Side-chain changes in a minibinder against a PadR family regulator

This site asks a binder to fit a helical surface mixing small, aromatic and charged side chains, beside a strand-and-loop segment rich in lysine and arginine. The target is a PadR family transcriptional regulator from Actinomycetota, and the binder is a helical design of 78 residues. All structures and binding effects here are predicted by computation, not measured.

Target: MSRSELSQFSYGVLALIGRNGAGPHDLVQYARRGRVYERSADSQYYAEPKRLAALGYLKAEKQPGKTRERTHYTLTKKGLQALRDWMNEPCSFTGIDSDAILRMLAADLVGERRVRKSLLPLREEIDDLNGRLDEAERAAASYPHREKYLLLNHSLARAILRAYSRWLDEVERKLEPRKAESSKRALPGRSGAARRKTSRRSR

Starting design and initial lead: MSRRPSENFSPALNAELERLDREFDAALAGAPKRDRMRLFDQFLTDVWAAGEAAGVSDDEIYDEYLDPDGDDIVDEIL

Predicted starting complex, target first:
């Protein structure tokens, strides 16, 4: 049975603290590498470890920092046991909270053209996220104690991004009417216009 | 003081961080408890953006400017 004072985010923080411990800024940096599957605000990584320490799941210690003392959190026996108890519960599919899915639901109300147009920027974001995953995968070698598990998570993140890309391909096919393309083809003789003989115009 | 100028930062960056600090303190003073975490998150976002614009990493901002790990801010907010 889950502990009512611990959320999914709480368990994530306990796991990120790990065997060696971490400070709040370390957690923010770790979370940024998982941006595809990690959505918590930076401020939460400062607040949650402090709350968990007050509840006895973490131990807070001051350690020397570059210019001043830094708080370092380590996992207590209670914290480790909470992770073990959590693992005894079956993983649940928590659903997909997607802006894109919600926008698609409105297509019959606001029109397919508006929905399609609002989704186009998602392709650029997916490309950016794939690039960030390339860097995160290269960086994983610097963490041999977690590398295997990081790469498994990155593999899932890639699969999610591929699914969105394929879905966007389908959206572009099914939401853009052929009539809209036909109206652009109001040009009578398409033989030259379609090729854009523009290659031979100097522009 | 948990947020202070750094000799390692340009005067322009220090001035911007001091401006953000004053705005955050003012916003926090007038805010109900339920808004304080959102204001803190916005403050961090703005601080990181100021560093990026000046070519200063989040690590450097954290080491030189934010102390002790935002601990006093979190106590005040919670």
């Amino acid at each position: 049975m889950s502990r009512s004072e611990l959320s999914q985010f709480s368990y994530g923080v306990l796991a990120l603290i790990g065997r060696n411990g971490a400070g709040p800024h370390d957690l923010v940096q770790y979370a940024r590498r998982g941006r595809v599957y990690e959505r918590s605000a930076d401020s939460q990584y400062y607040a949650e470890p402090k709350r968990l320490a007050a509840l006895g799941y973490l131990k807070a210690e001051k350690q020397p920092g570059k210019t001043r003392e830094r708080t370092h959190y380590t996992l207590t026996k209670k914290g480790l046991q909470a992770l073990r108890d959590w693992m005894n519960e079956p993983c649940s599919f928590t659903g997909i909270d997607s802006d894109a899915i919600l926008r698609m639901l409105a297509a019959d109300l606001v029109g397919e053209r508006r929905v399609r147009k609002s989704l186009l920027p998602l392709r650029e974001e997916i490309d950016d996220l794939n690039g960030r995953l390339d860097e995160a995968e290269r960086a994983a070698a610097s963490y041999p104690h977690r590398e295997k598990y990081l790469l498994l998570n990155h593999s899932l993140a890639r699969a999610i991004l591929r699914a969105y890309s394929r879905w966007l391909d389908e959206v572009e096919r099914k939401l853009e009417p052929r009539k809209a393309e036909s109206s652009k083809r109001a040009l009578p003789g398409r033989s030259g216009a379609a090729r854009r003989k523009t290659s031979r115009r100097s522009r | 003081m948990s947020r202070r100028p750094s000799e390692n930062f340009s005067p322009a960056l220090n001035a911007e961080l001091e401006r953000l600090d004053r705005e955050f303190d003012a916003a926090l003073a007038g805010a109900p408890k339920r808004d304080r975490m959102r204001l803190f998150d916005q403050f961090l976002t703005d601080v990181w953006a100021a560093g990026e614009a000046a070519g200063v990493s989040d690590d450097e901002i954290y080491d030189e400017y934010l102390d002790p790990d935002g601990d006093d801010i979190v106590d005040e907010i919670l």

Step 1 combines F40P and D41E in helix 2 with V74I in helix 4. Phe40 rests on target Ser43 and Tyr46, Asp41 hydrogen-bonds to the target backbone at Asp42 and Ser43, and Val74 touches target Tyr46, Ala47 and Lys50. These changes may render the binder far less potent than the current lead. No reliable pose emerges. Proline could disrupt the helix, but its effect is not isolated.

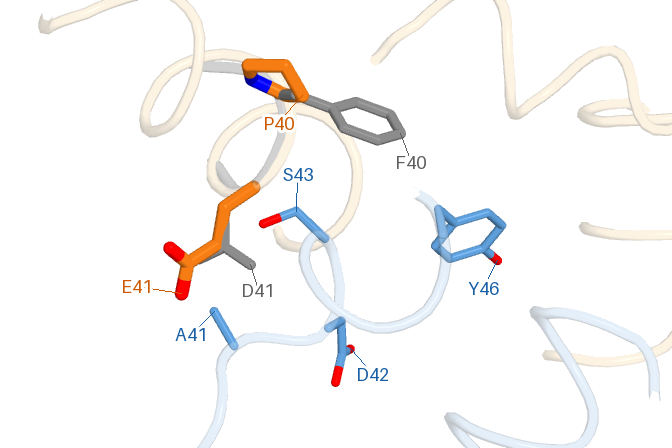
D41E and F40P overlaid on the earlier pose, with old side chains gray, new ones orange, and target Asp42, Ser43 and Tyr46 blue. Dashes in these pictures mark polar contacts in a single prediction; the text counts only contacts that most of the models share.

Step 2, D67V, replaces a loop aspartate that forms a salt bridge with target Arg68. One would expect this variant to bind about as tightly as the current lead, which stays. Val67 lies against target Arg68 and Arg70, so nonpolar contact may offset the lost charge pair.

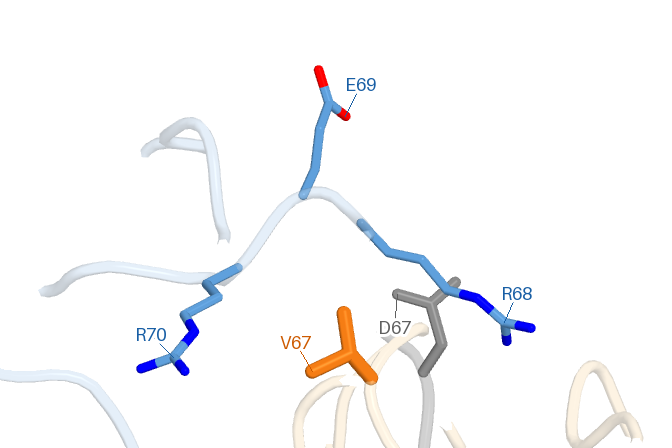
D67V beside target Arg68, Glu69 and Arg70.

Step 3, F40N, removes the ring resting on target Ser43 and Tyr46. Following this change, the target is predicted to be bound far worse than by the current lead. The binder has no dependable placement, suggesting that a small amide cannot replace the aromatic surface.

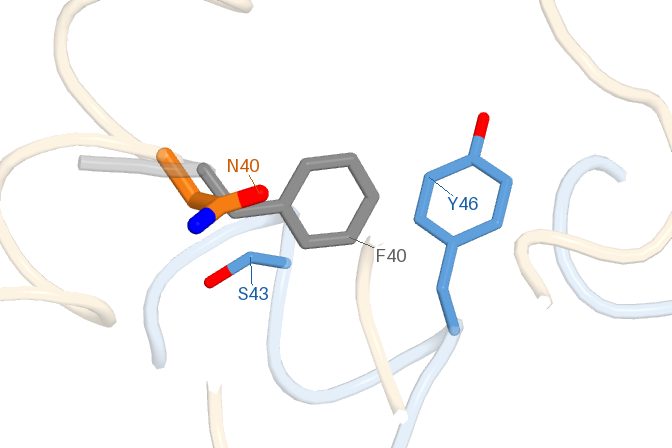
F40N with target Ser43 and Tyr46.

Step 4 joins F40K and D41Y, both facing the target around Ser43, with D69Y, whose original loop aspartate hydrogen-bonds to target Thr71. Under these changes, modelled binding is far worse than the current lead's. The pose is uncertain, and the three effects cannot be separated.

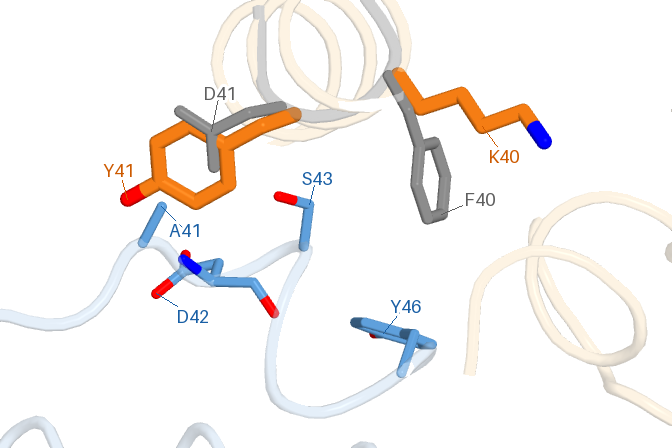
D41Y and F40K overlaid on the earlier pose, near target Asp42, Ser43 and Tyr46.

Step 5 concerns L44A, which shortens a helix 2 residue touching target Asp42, Ser43 and Tyr46. It leaves predicted binding about unchanged and is not kept. Ala44 only grazes target Asp42, but the pose shifts, bringing binder Phe40 to that residue and binder Trp48 to target Arg32, which may compensate.

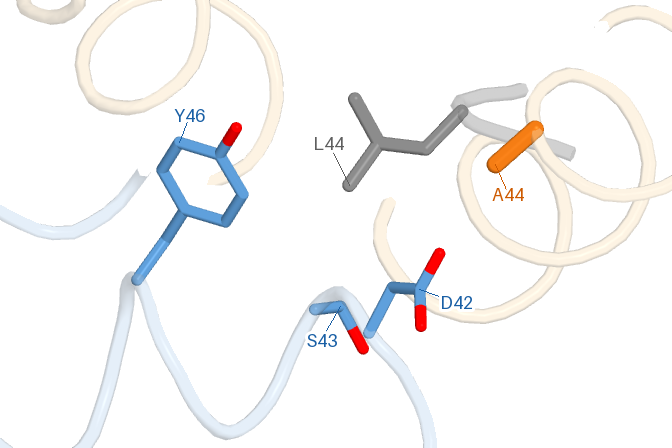
L44A with target Asp42, Ser43 and Tyr46.

Step 6 makes D41N, T45Q and D71F. Asp41 bonds to the target backbone, Thr45 in helix 2 has no steady partner, and Asp71 in helix 4 pairs with target Lys50. The changes may render the binder more potent, and the variant becomes the current lead. Asn41 keeps the backbone bonds, Gln45 hydrogen-bonds to target Asp42, and Phe71 makes no lasting contact. Neutral amides plausibly suit the neighbourhood of that acidic target residue, though no change earns credit alone.

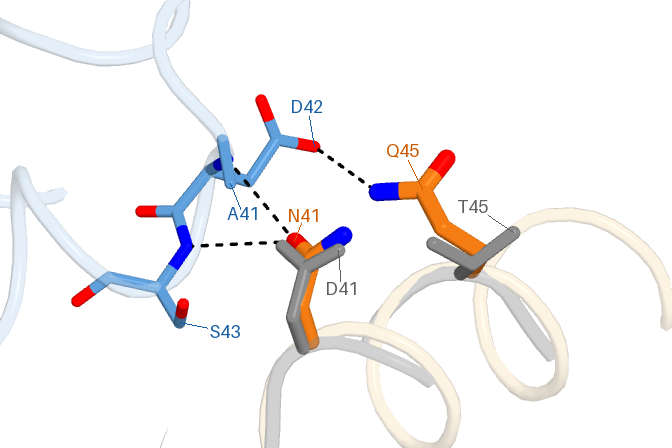
D41N and T45Q with target Ala41, Asp42 and Ser43.

Step 7 pairs P68G, at a loop proline touching target Tyr46, with F71D, which reverts the unengaged phenylalanine. One would expect tighter binding than the current lead's, and both changes carry forward. Gly68 skims target residues 68 to 70, Asp71 hydrogen-bonds to target Thr71, and binder Asp63 regains a salt bridge with target Arg70. A more flexible loop, the restored acid, or both may be responsible.

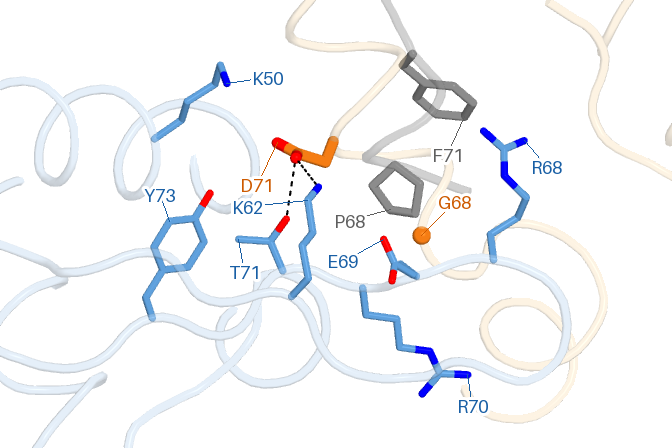
F71D and P68G near target Lys50, Arg68, Arg70 and Thr71, with the old binder overlaid on the new pose.

Step 8 combines F40Q, W48V and D67Y. Phe40 meets target Ser43 and Tyr46; Trp48, also in helix 2, touches target His25 and hydrogen-bonds to target Asp42; Asp67 bonds to the target loop and Arg70. Following these changes, the target is expected to be bound far worse than by the current lead. No trustworthy pose remains. Losing two aromatic residues is a plausible but unisolated cause.

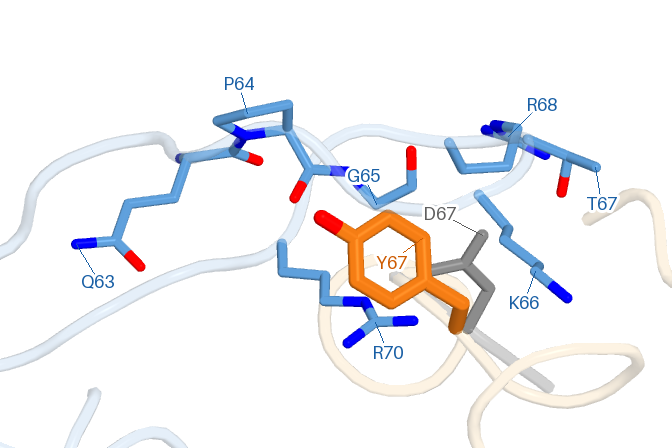
D67Y overlaid on the earlier pose, near target Lys66, Thr67, Arg68 and Arg70.

Step 9, G70I, adds a side chain in helix 4 where glycine scarcely reaches target Tyr46. Under this change, computed binding is better, giving a new current lead. Ile70 settles against that tyrosine, and binder Trp48 and Tyr62 also gain contact with it. The benefit probably comes from enclosing the ring in nonpolar surface.

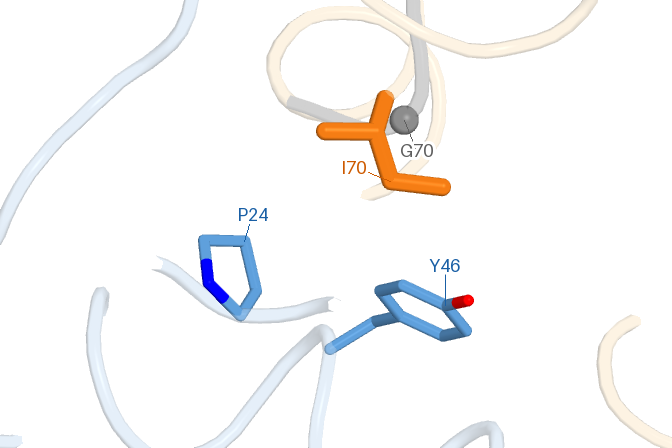
G70I with target Pro24 and Tyr46.

Step 10 concerns M37I in helix 2, where methionine touches target Ser43, Gln44 and Ala47. It makes little difference to predicted binding, so the current lead stands. Ile37 loses target Ala47 but keeps the other contacts, including a backbone hydrogen bond to target Ser43, which apparently suffice.

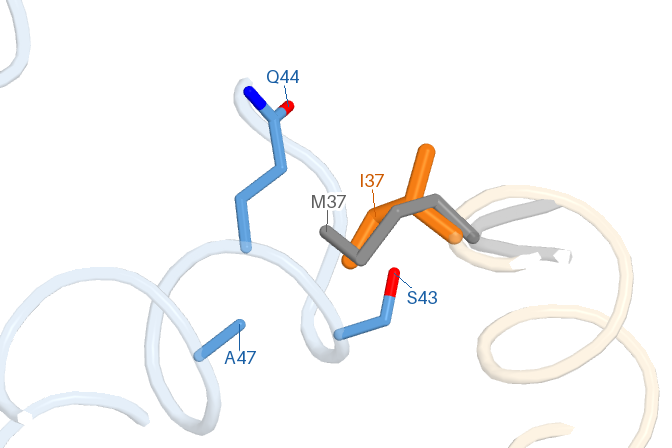
M37I with target Ser43, Gln44 and Ala47.

Step 11, Y62F, removes the hydroxyl from a helix 3 ring lying against target His25 and Tyr46. This may leave the binder about as potent as the current lead, and it is not adopted. Phe62 retains both contacts, suggesting that the hydroxyl contributes little.

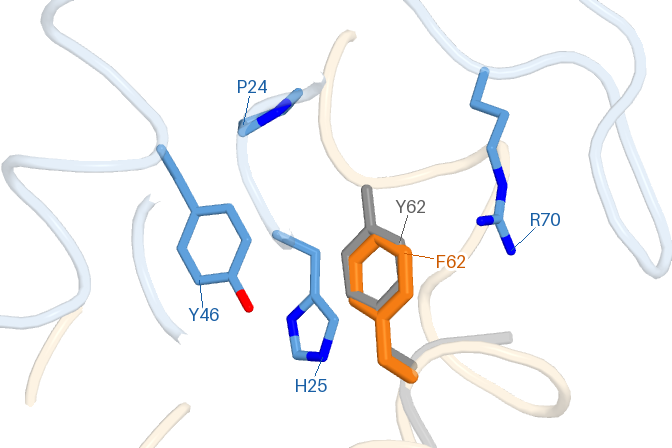
Y62F with target Pro24, His25, Tyr46 and Arg70.

Step 12 combines L44M, at the leucine touching target Asp42, Ser43 and Tyr46, with D75I, at a helix 4 aspartate paired with target Lys50. One would expect far weaker binding than the current lead's. Met44 makes only glancing contacts, and Ile75 touches the lysine without a salt bridge. The earlier tolerance of L44A points toward the lost charge pair, but methionine may fit poorly too.

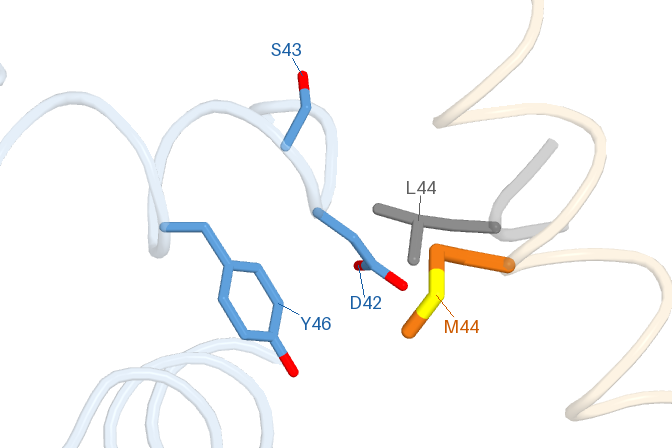
L44M with target Asp42, Ser43 and Tyr46.

Step 13 makes F40K alone, replacing the ring against target Ser43 and Tyr46. Following this change, the target is predicted to be bound far worse than by the current lead. No convincing pose is found. As with asparagine, a polar group seems ill suited to this packing position.

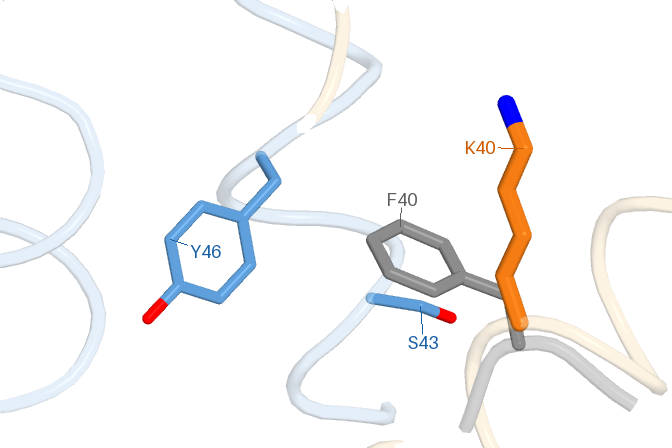
F40K with target Ser43 and Tyr46.

Step 14, D67K, reverses the charge of the loop residue now paired with target Arg70. Under this change, modelled binding is worse than the current lead's. Lys67 instead touches target Arg68 and hydrogen-bonds to its backbone. Repulsion from this basic segment likely outweighs that bond.

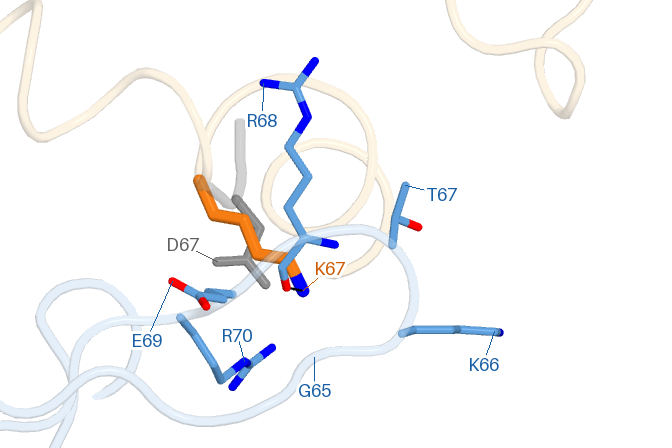
D67K with target Lys66, Arg68 and Arg70.

Step 15 returns to D67V, removing the same salt bridge with target Arg70. It helps predicted binding relative to the current lead and is kept. Val67 rests against that arginine, perhaps supplying nonpolar contact without lysine's repulsion. The contacts do not fully explain the contrast with step 2, although neighbouring binder Gly68 may let the loop sit differently.

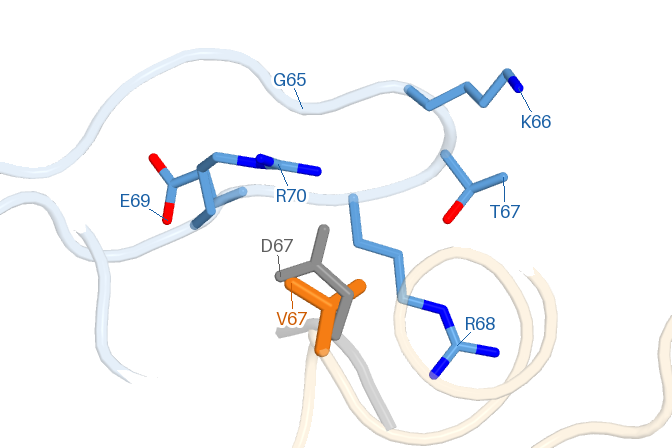
D67V with target Lys66, Arg68 and Arg70.

The best design carries D41N, T45Q, D67V, P68G and G70I, and is predicted to bind far better than the start, with a confidently modelled interface.

Final design: MSRRPSENFSPALNAELERLDREFDAALAGAPKRDRMRLFNQFLQDVWAAGEAAGVSDDEIYDEYLVGDIDDIVDEIL

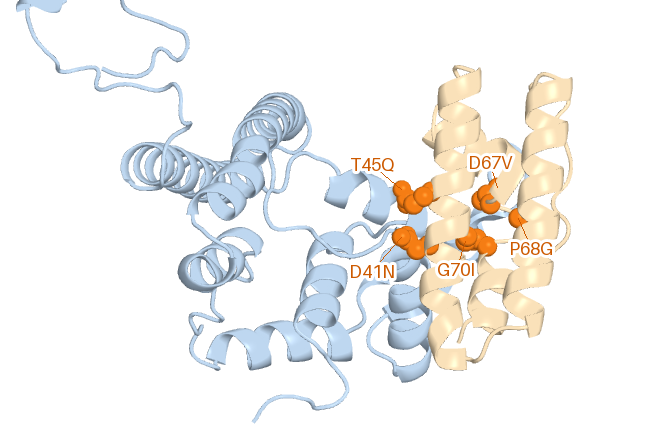
The final complex, with the target pale blue, the binder pale orange, and side chains that differ from the start as orange spheres.

The predictions favor surrounding target Tyr46 with aromatic and aliphatic side chains: binder Phe40 and Ile70, supported by Leu44, Trp48, Val74 and either tested ring at position 62. Near target Asp42 they favor amides at binder positions 41 and 45, tested only together. Binder acids line the basic rim, with Asp58, Asp63, Asp69, Asp71 and Asp75 pairing with target Arg32, Arg70, Arg68, Lys62 and Lys50, respectively. In the final binder loop, valine is preferred at position 67, beside Gly68. The predictions argue against polar residues at binder position 40, positive charge at 67 and, less certainly, losing the acid at 75.